The target is an acetyltransferase from an unclassified Mesorhizobium, possibly a single domain of it: MDAQVVENVEQDRFELPIAGDMFAAAYYRLEGGKVALIHTEVPSEFSGQGIASRLAQGTFELLRKTGRKAILKCPFMSRFFAKHPDYADVLDG

The starting binder is a nanobody, numbered sequentially along its chain: QVQLQESGGGLVQAGGSLRLSCAVSGIIFSIATFYWYRQAPGKQRELVAIINSRGSTKYADSAKGRFTISRDNTKNTVYLQMDNLKPEDTAVYYCNALVGNTPYWGQGTQVTVSS

The two are predicted to dock like this:
């Protein structure tokens, strides 16, 4: 059972809890009222398990649910979108 | 039954101030994250401010230094204090609550800033 992605406003990131205190994170900054996704981190202990893709999916779903638009400045997020173009409604443009 | 009811909008001269309110019922207010958005005619809706359940806040660049989001857990109300208003701030302002991953929206309140 996978945890859901949550927004950590204090640390400017979306988080996917994994185990214990470990989480994957998509860091952002606000640009013109949009969410610029700038960096993605997954703990090395959990690499290769599809966690970054689940983080990206949950991040885009939260942005869609809250009516926010993303600017993709993170290579991983850009590649994820290329494979999932049905999230075009979340992107600015 | 969830309700978010914005109020406090209106017509104001440039340089003036308005305080928007979002009265909330039907959700557990204390655990919600609240957002203010605005949408001007012909433009995309844009985020203005965020306040989480712990009271931490974040602002879009256009709002920093002029707008203040706050929450009153005893009145189940979220506020947006808008100072030094400019004609560019003219928009419908929307309150949004996120409880877990479920969003709830208000209907909006019009703010019009004349020069």
């Amino acid at each position: 059972m996978d945890a859901q992605v949550v927004e950590n406003v204090e640390q400017d990131r979306f988080e996917l809890p994994i185990a214990g205190d470990m989480f994957a994170a998509a860091y952002y900054r606000l640009e013109g009222g949009k969410v610029a996704l700038i960096h993605t981190e997954v703990p090395s202990e959990f690499s290769g398990q599809g966690i970054a893709s689940r983080l990206a999916q949950g991040t885009f779903e939260l942005l869609r649910k809250t009516g926010r638009k993303a600017i993709l400045k993170c290579p991983f997020m850009s590649r994820f979108f290329a494979k999932h173009p049905d999230y075009a409604d979340v992107l600015d443009g | 039954q969830v309700q978010l009811q914005e109020s406090g909008g209106g017509l104001v001269q440039a340089g003036g101030s308005l305080r928007l309110s979002c009265a909330v019922s039907g959700i557990i207010f204390s655990i919600a994250t609240f957002y203010w958005y605005r949408q001007a005619p012909g433009k995309q809706r844009e985020l203005v401010a965020i306040i989480n359940s712990r009271g931490s806040t974040k602002y879009a660049d256009s709002a920093k230094g002029r707008f203040t989001i706050s929450r009153d857990n005893t009145k189940n109300t979220v506020y947006l204090q808008m100072d030094n208003l400019k004609p560019e701030d003219t928009a419908v302002y929307y309150c949004n609550a996120l409880v877990g991953n479920t969003p709830y929206w208000g209907q909006g309140t019009q703010v019009t800033v004349s020069s």

Every structure and binding outcome here comes from computation, not from measurement.

## Mutant 1: S56A+N96Q

S56A+N96Q is predicted to improve binding over the starting nanobody, which has no reliable docked position. The mutant settles with Ala56, in CDR2, against the target's loop residue Glu10, and Gln96, in CDR3, against the target's helical Thr66. A compact methyl group and a longer amide may each fit better, but their contributions cannot be separated. This mutant becomes the incumbent.

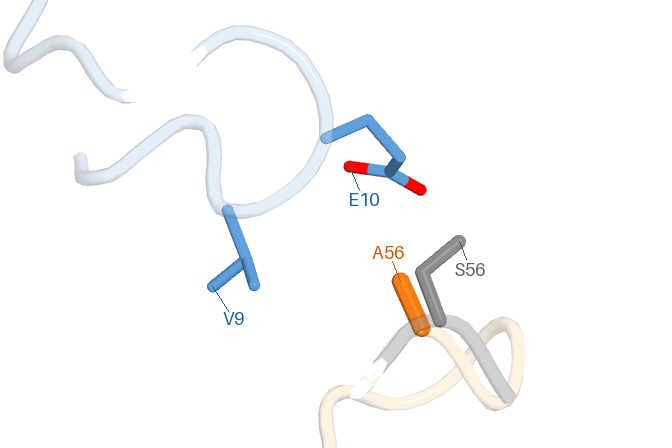
S56A beside target Val9 and Glu10, with the old side chain in gray, the new one in orange and target residues in blue. The close-ups each come from a single predicted structure, whose polar contacts are dashed; a bond that most other predictions lack is treated as absent in the text.

## Mutant 2: Y35W+N101Y

With Y35W+N101Y, computed binding goes down sharply. In the incumbent, Tyr35 of CDR1 rests on the target's Thr66 and Arg68, while Asn101 of CDR3 brushes its Gln4, Val5, Leu62 and Lys65. Both replacements are bulkier, and either could crowd the interface. The mutant has no dependable pose to show which.

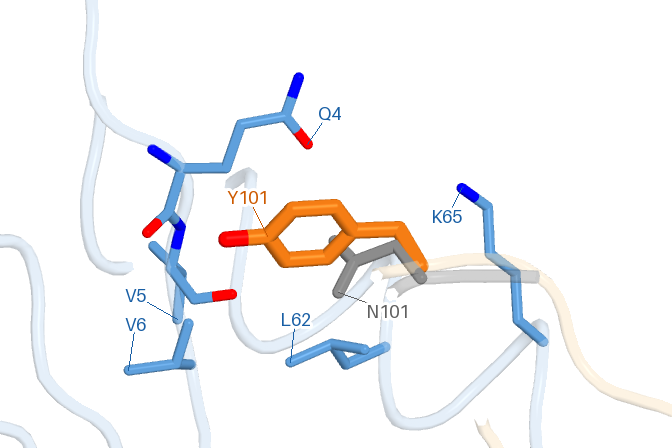
N101Y with target Gln4, Val5, Leu62 and Lys65.

## Mutant 3: Y35F+I50F

Y35F+I50F is predicted to impair binding, and the docking becomes uncertain. One mutation removes the hydroxyl from the ring lying on target Thr66 and Arg68. The other puts a rigid ring in CDR2, where Ile50 only grazes target Glu7, Val9 and Arg68. Light contact need not mean spare room, although neither mutation can be blamed individually.

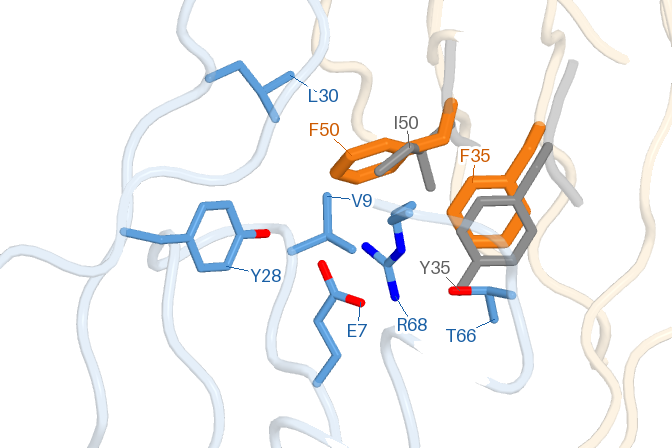
I50F and Y35F among target Glu7, Val9, Leu30, Thr66 and Arg68.

## Mutant 4: N52G

Computed binding goes up with N52G. The binder's Asn52, in CDR2, packs against target Val9 and hydrogen-bonds to Glu10, whereas glycine hardly reaches either. Its neighbours adjust: Ile50 now packs against target Val9 and Leu30, and Arg54 trades its salt bridge with Glu10 for a backbone hydrogen bond. Removing the side chain seems to let the loop seat more snugly, and the mutant becomes the incumbent.

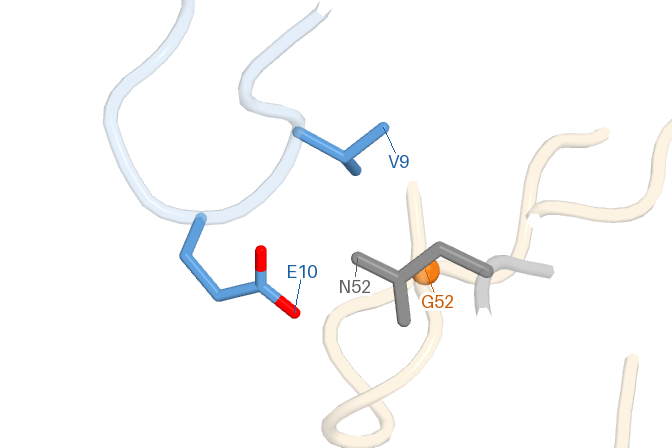
N52G next to target Val9 and Glu10.

## Mutant 5: G52D+A56N

G52D+A56N is predicted to impair binding severely. Asp52 presses on target Val9, and Asn56 keeps alanine's contact with Glu10 but not with Val9. The binder's Ile50 packing and Arg54 backbone bond both disappear, and a new hydrogen bond from its Asn101 to target Gln4 does not compensate. Added bulk, or a negative charge near Glu10, may unseat CDR2.

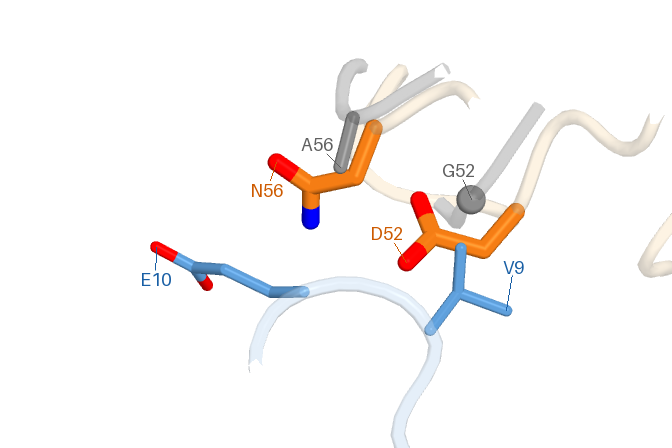
A56N and G52D facing target Val9 and Glu10.

## Mutant 6: Y35W+Y59F

Computed binding goes down steeply for Y35W+Y59F. Trp35 still lies against target Arg68 but lacks the hydrogen bond that Tyr35 makes to Glu7 in this incumbent. Phe59, in CDR2, skims target Leu30 just as tyrosine does. The binder's Leu47 gains contact with target Gly33, but Ile50 leaves Leu30, and Lys58 loses its bond to the Val9 backbone and its packing on Asp12. The larger indole may be displacing the binder, though it is not tested alone.

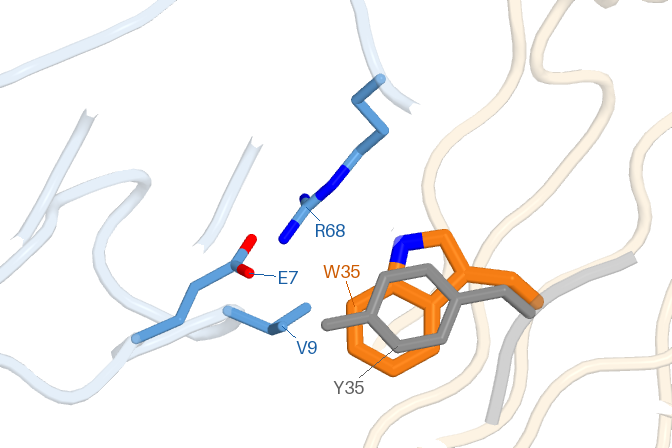
Y35W near target Glu7, Val9 and Arg68.

## Mutant 7: R54K+N101Y

For R54K+N101Y, the prediction is greatly impaired binding. Lys54 reproduces arginine's contacts with target Glu10, so suspicion falls on position 101. There the incumbent's asparagine hydrogen-bonds to the backbone of target Val5 and engages Lys65 through both side chain and backbone. Tyr101 packs against Gln4, Leu62 and Lys65 but makes none of those bonds, suggesting that a ring is a poor substitute for a well-placed amide.

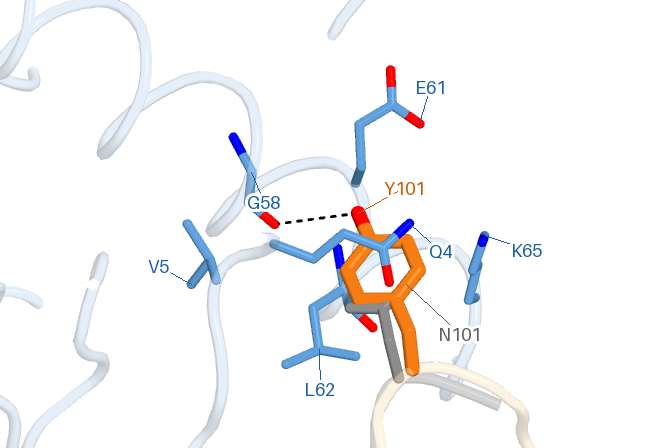
N101Y amid target Gln4, Val5, Leu62 and Lys65.

## Mutant 8: G52D

G52D alone sends computed binding far down and leaves no convincing pose. Gly52 sits at the edge of contact with target Val9 and Glu10, and aspartate brings both volume and a like charge toward that glutamate. Whichever matters more, this mutation causes a large loss without help from A56N.

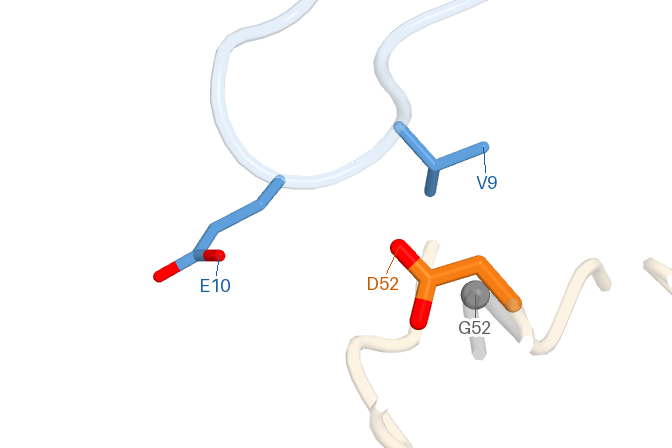
G52D alongside target Val9 and Glu10.

## Mutant 9: R54M

R54M leaves computed binding essentially unchanged, and the incumbent stays. Methionine keeps the packing and backbone hydrogen bond to target Glu10, while the binder's Trp105 slips off target Thr66. The positive charge appears dispensable, which makes sense for a hydrogen bond supplied by the main chain.

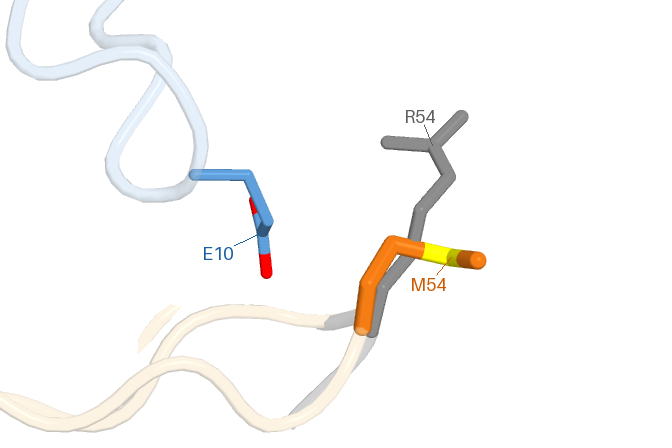
R54M against target Glu10.

## Mutant 10: L98F

L98F is predicted to impair binding greatly, and the complex is no longer well defined. Leu98, in CDR3, nestles against the target's Leu62 and Thr66, one helical turn apart. Phenylalanine is also hydrophobic, so the likely difficulty is the size and shape of its flat ring.

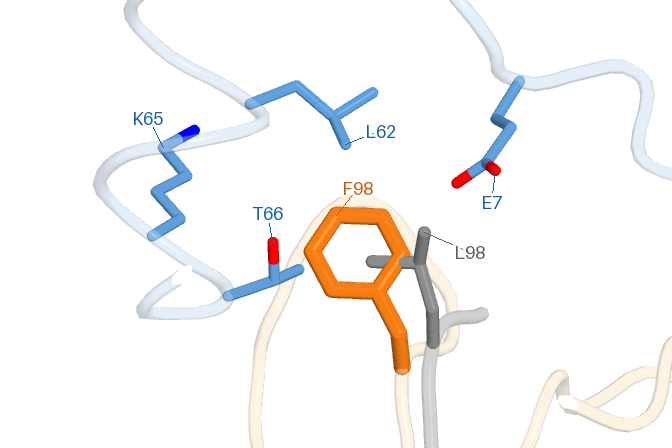
L98F with target Leu62, Lys65 and Thr66.

## Mutant 11: G52L+K58G

With G52L+K58G, computed binding goes down heavily and no reliable pose remains. Leucine adds bulk beside target Val9 and Glu10, where glycine scarcely touches. K58G strips CDR2 of a lysine that forms a salt bridge with target Asp12, hydrogen-bonds to the Val9 backbone and packs on Val9, Asp12 and Tyr28. Either change could account for the loss.

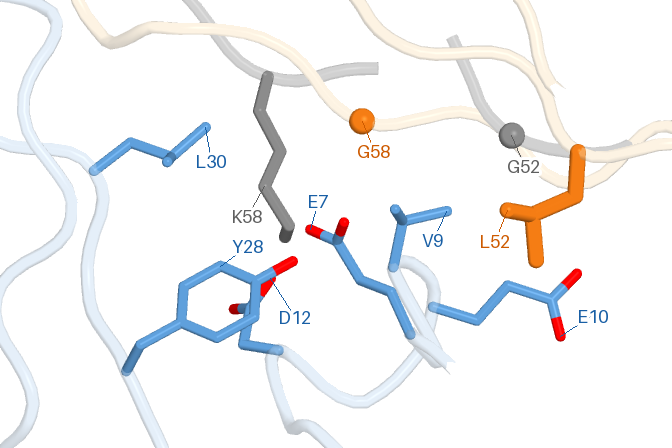
K58G and G52L near target Val9, Glu10, Asp12 and Tyr28.

## Mutant 12: Y35I+R54T

A large impairment of binding is predicted for Y35I+R54T, whose placement is uncertain. Isoleucine offers neither tyrosine's flat face for target Arg68 nor its hydroxyl for Glu7. Threonine puts a short, branched side chain where arginine lies along target Glu10. Position 54 tolerates methionine, but that does not clear threonine.

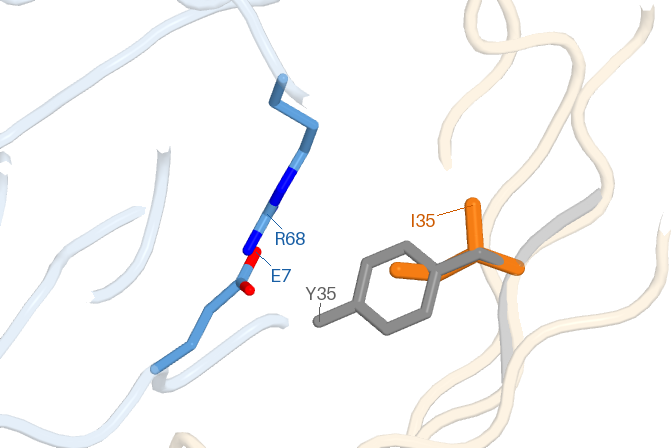
Y35I, laid onto the earlier design's pose, with target Glu7 and Arg68.

## Mutant 13: I50Y

Computed binding goes down with I50Y. Tyrosine retains isoleucine's packing on target Val9 and Leu30 and adds a hydrogen bond to Tyr28. However, the binder's Lys58 stops packing on target Asp12 and Tyr28, and its Trp105 leaves Thr66. The ring seems to win its new bond at the expense of other contacts.

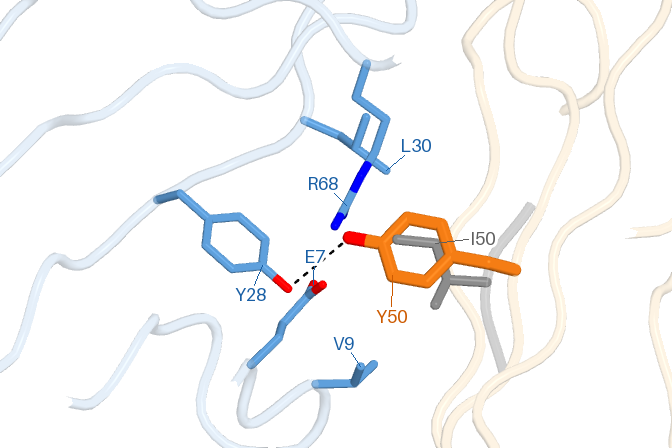
I50Y among target Val9, Tyr28 and Leu30.

## Mutant 14: Y35F

Y35F is predicted to improve binding. Phenylalanine keeps the ring on target Arg68 and gives up the hydrogen bond to Glu7. The binder's Lys58 loses its packing on target Asp12, but the backbones of Gly55 and Ala56 both gain hydrogen bonds to target Glu10. Releasing the hydroxyl may let CDR2 settle more favourably. The result also casts suspicion on I50F in mutant 3, although that background still had Asn52. This mutant becomes the incumbent.

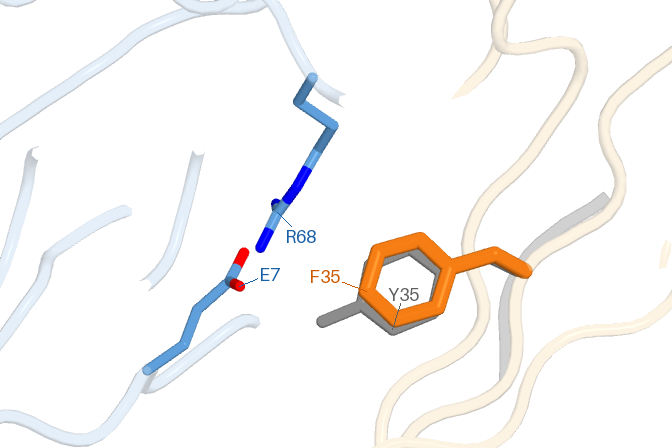
Y35F beside target Glu7 and Arg68.

## Mutant 15: P103E

P103E drives computed binding down markedly. Glutamate packs on target Lys65 as the CDR3 proline does, but forms no salt bridge with it. The binder's Gln96 shifts its hydrogen bond from the backbone of target Thr66 to that of Lys65. These small changes do not explain so large a loss; proline's rigidity may help hold the loop in shape.

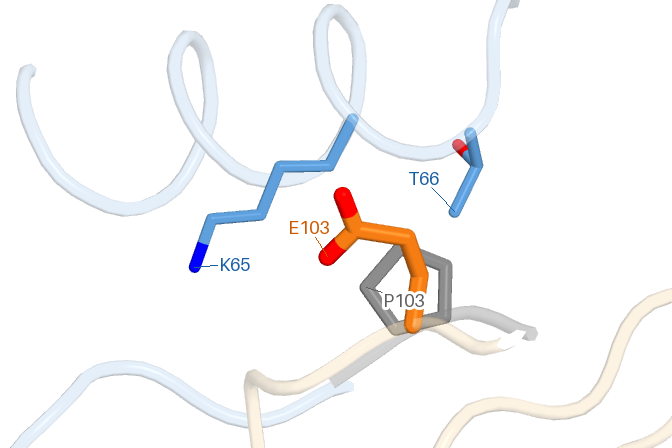
P103E by target Lys65 and Thr66.

## Mutant 16: G52S+L98V

G52S+L98V is predicted to impair binding. Ser52 gains packing on target Val9 and a hydrogen bond to Glu10, but the backbone bonds from binder Gly55 and Ala56 vanish, along with the contact between Lys58 and target Tyr28. The shorter Val98 loses target Leu62 and only grazes Thr66. New contacts from binder Leu47 to target Gly33, and from Asn101 to Leu62, fail to offset this. Both mutations may contribute.

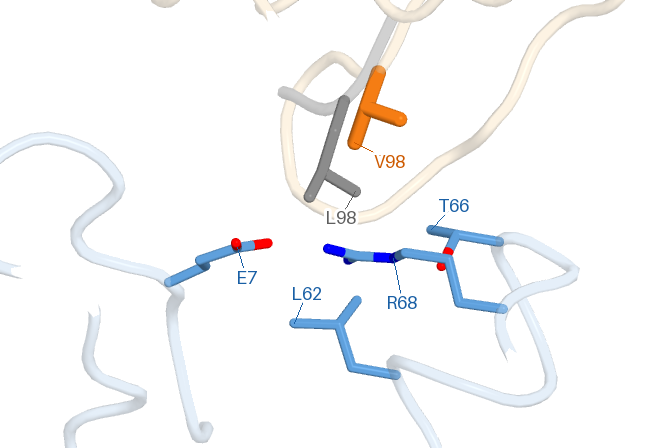
L98V opposite target Leu62 and Thr66.

## Mutant 17: F35V+Y59V

Computed binding goes far down with F35V+Y59V. Val35 hardly reaches target Arg68, while Val59 remains as marginal to Leu30 as tyrosine. The binder's framework residues Tyr37 and Leu47 make new contacts with Arg68, and Leu47 bonds to the backbone of target Gly33. Meanwhile, Gly55 and Ala56 lose their bonds to target Glu10, and Gln96 stops packing on Thr66. The missing ring at 35 plausibly shifts the binder, though Y59V may share the blame.

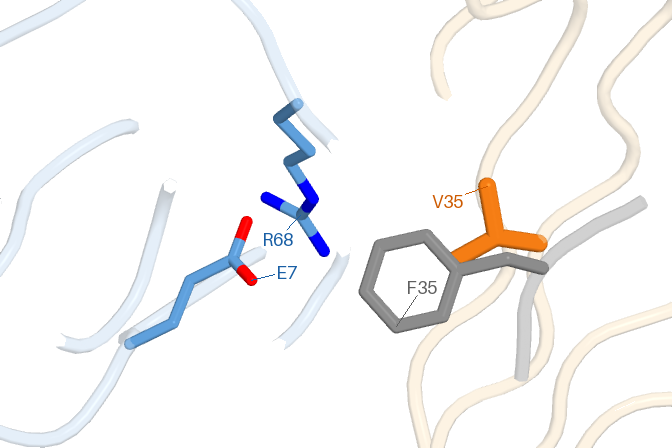
F35V with target Glu7 and Arg68.

## What the target asks of a binder

The best design is mutant 14, carrying Y35F+N52G+S56A+N96Q, with a confidently modelled interface and far better predicted binding than the start: QVQLQESGGGLVQAGGSLRLSCAVSGIIFSIATFFWYRQAPGKQRELVAIIGSRGATKYADSAKGRFTISRDNTKNTVYLQMDNLKPEDTAVYYCQALVGNTPYWGQGTQVTVSS

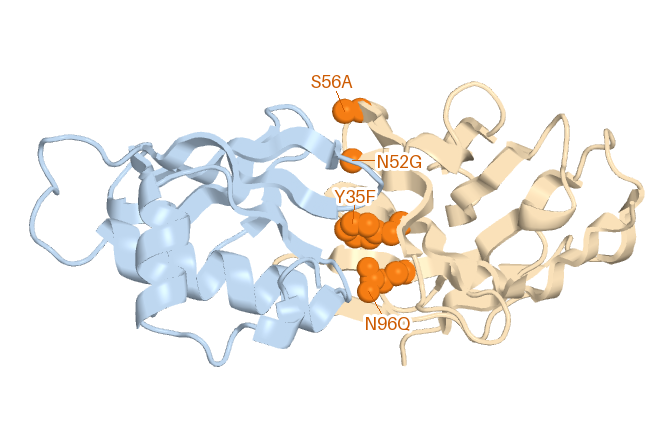
The final complex, with the target in pale blue, the binder in pale orange and side chains that differ from the start as orange spheres.

The predictions favor a CDR2 that lies close against the target's Val9–Glu10 loop. Glycine does best among the residues tried at binder position 52, and the backbones of residues 54 to 56 hydrogen-bond to Glu10. Alanine fits at 56, and either arginine or methionine serves at 54. The binder's Ile50 and Leu47 give aliphatic cover to target Leu30, while its Lys58 lies over Val9 and Tyr28 and pairs with Asp12.

Along the target's helix, the favored binder has Leu98 on Leu62 and Thr66, Pro103 on Lys65, and a small amide, Asn101, bridging Val5 and Lys65. Its Gln96 and Tyr37 hydrogen-bond to the Thr66 backbone. Target Arg68 is best met by a plain phenyl ring at binder position 35, supported by Tyr37.

The single mutations argue against aspartate at binder position 52, tyrosine at 50, phenylalanine at 98 and glutamate at 103. Paired mutations warn less firmly against tryptophan or branched aliphatics at 35, tyrosine at 101 and removing Lys58. Above all, the predictions discourage buying a local contact with added bulk when it costs the packing and backbone hydrogen bonds nearby.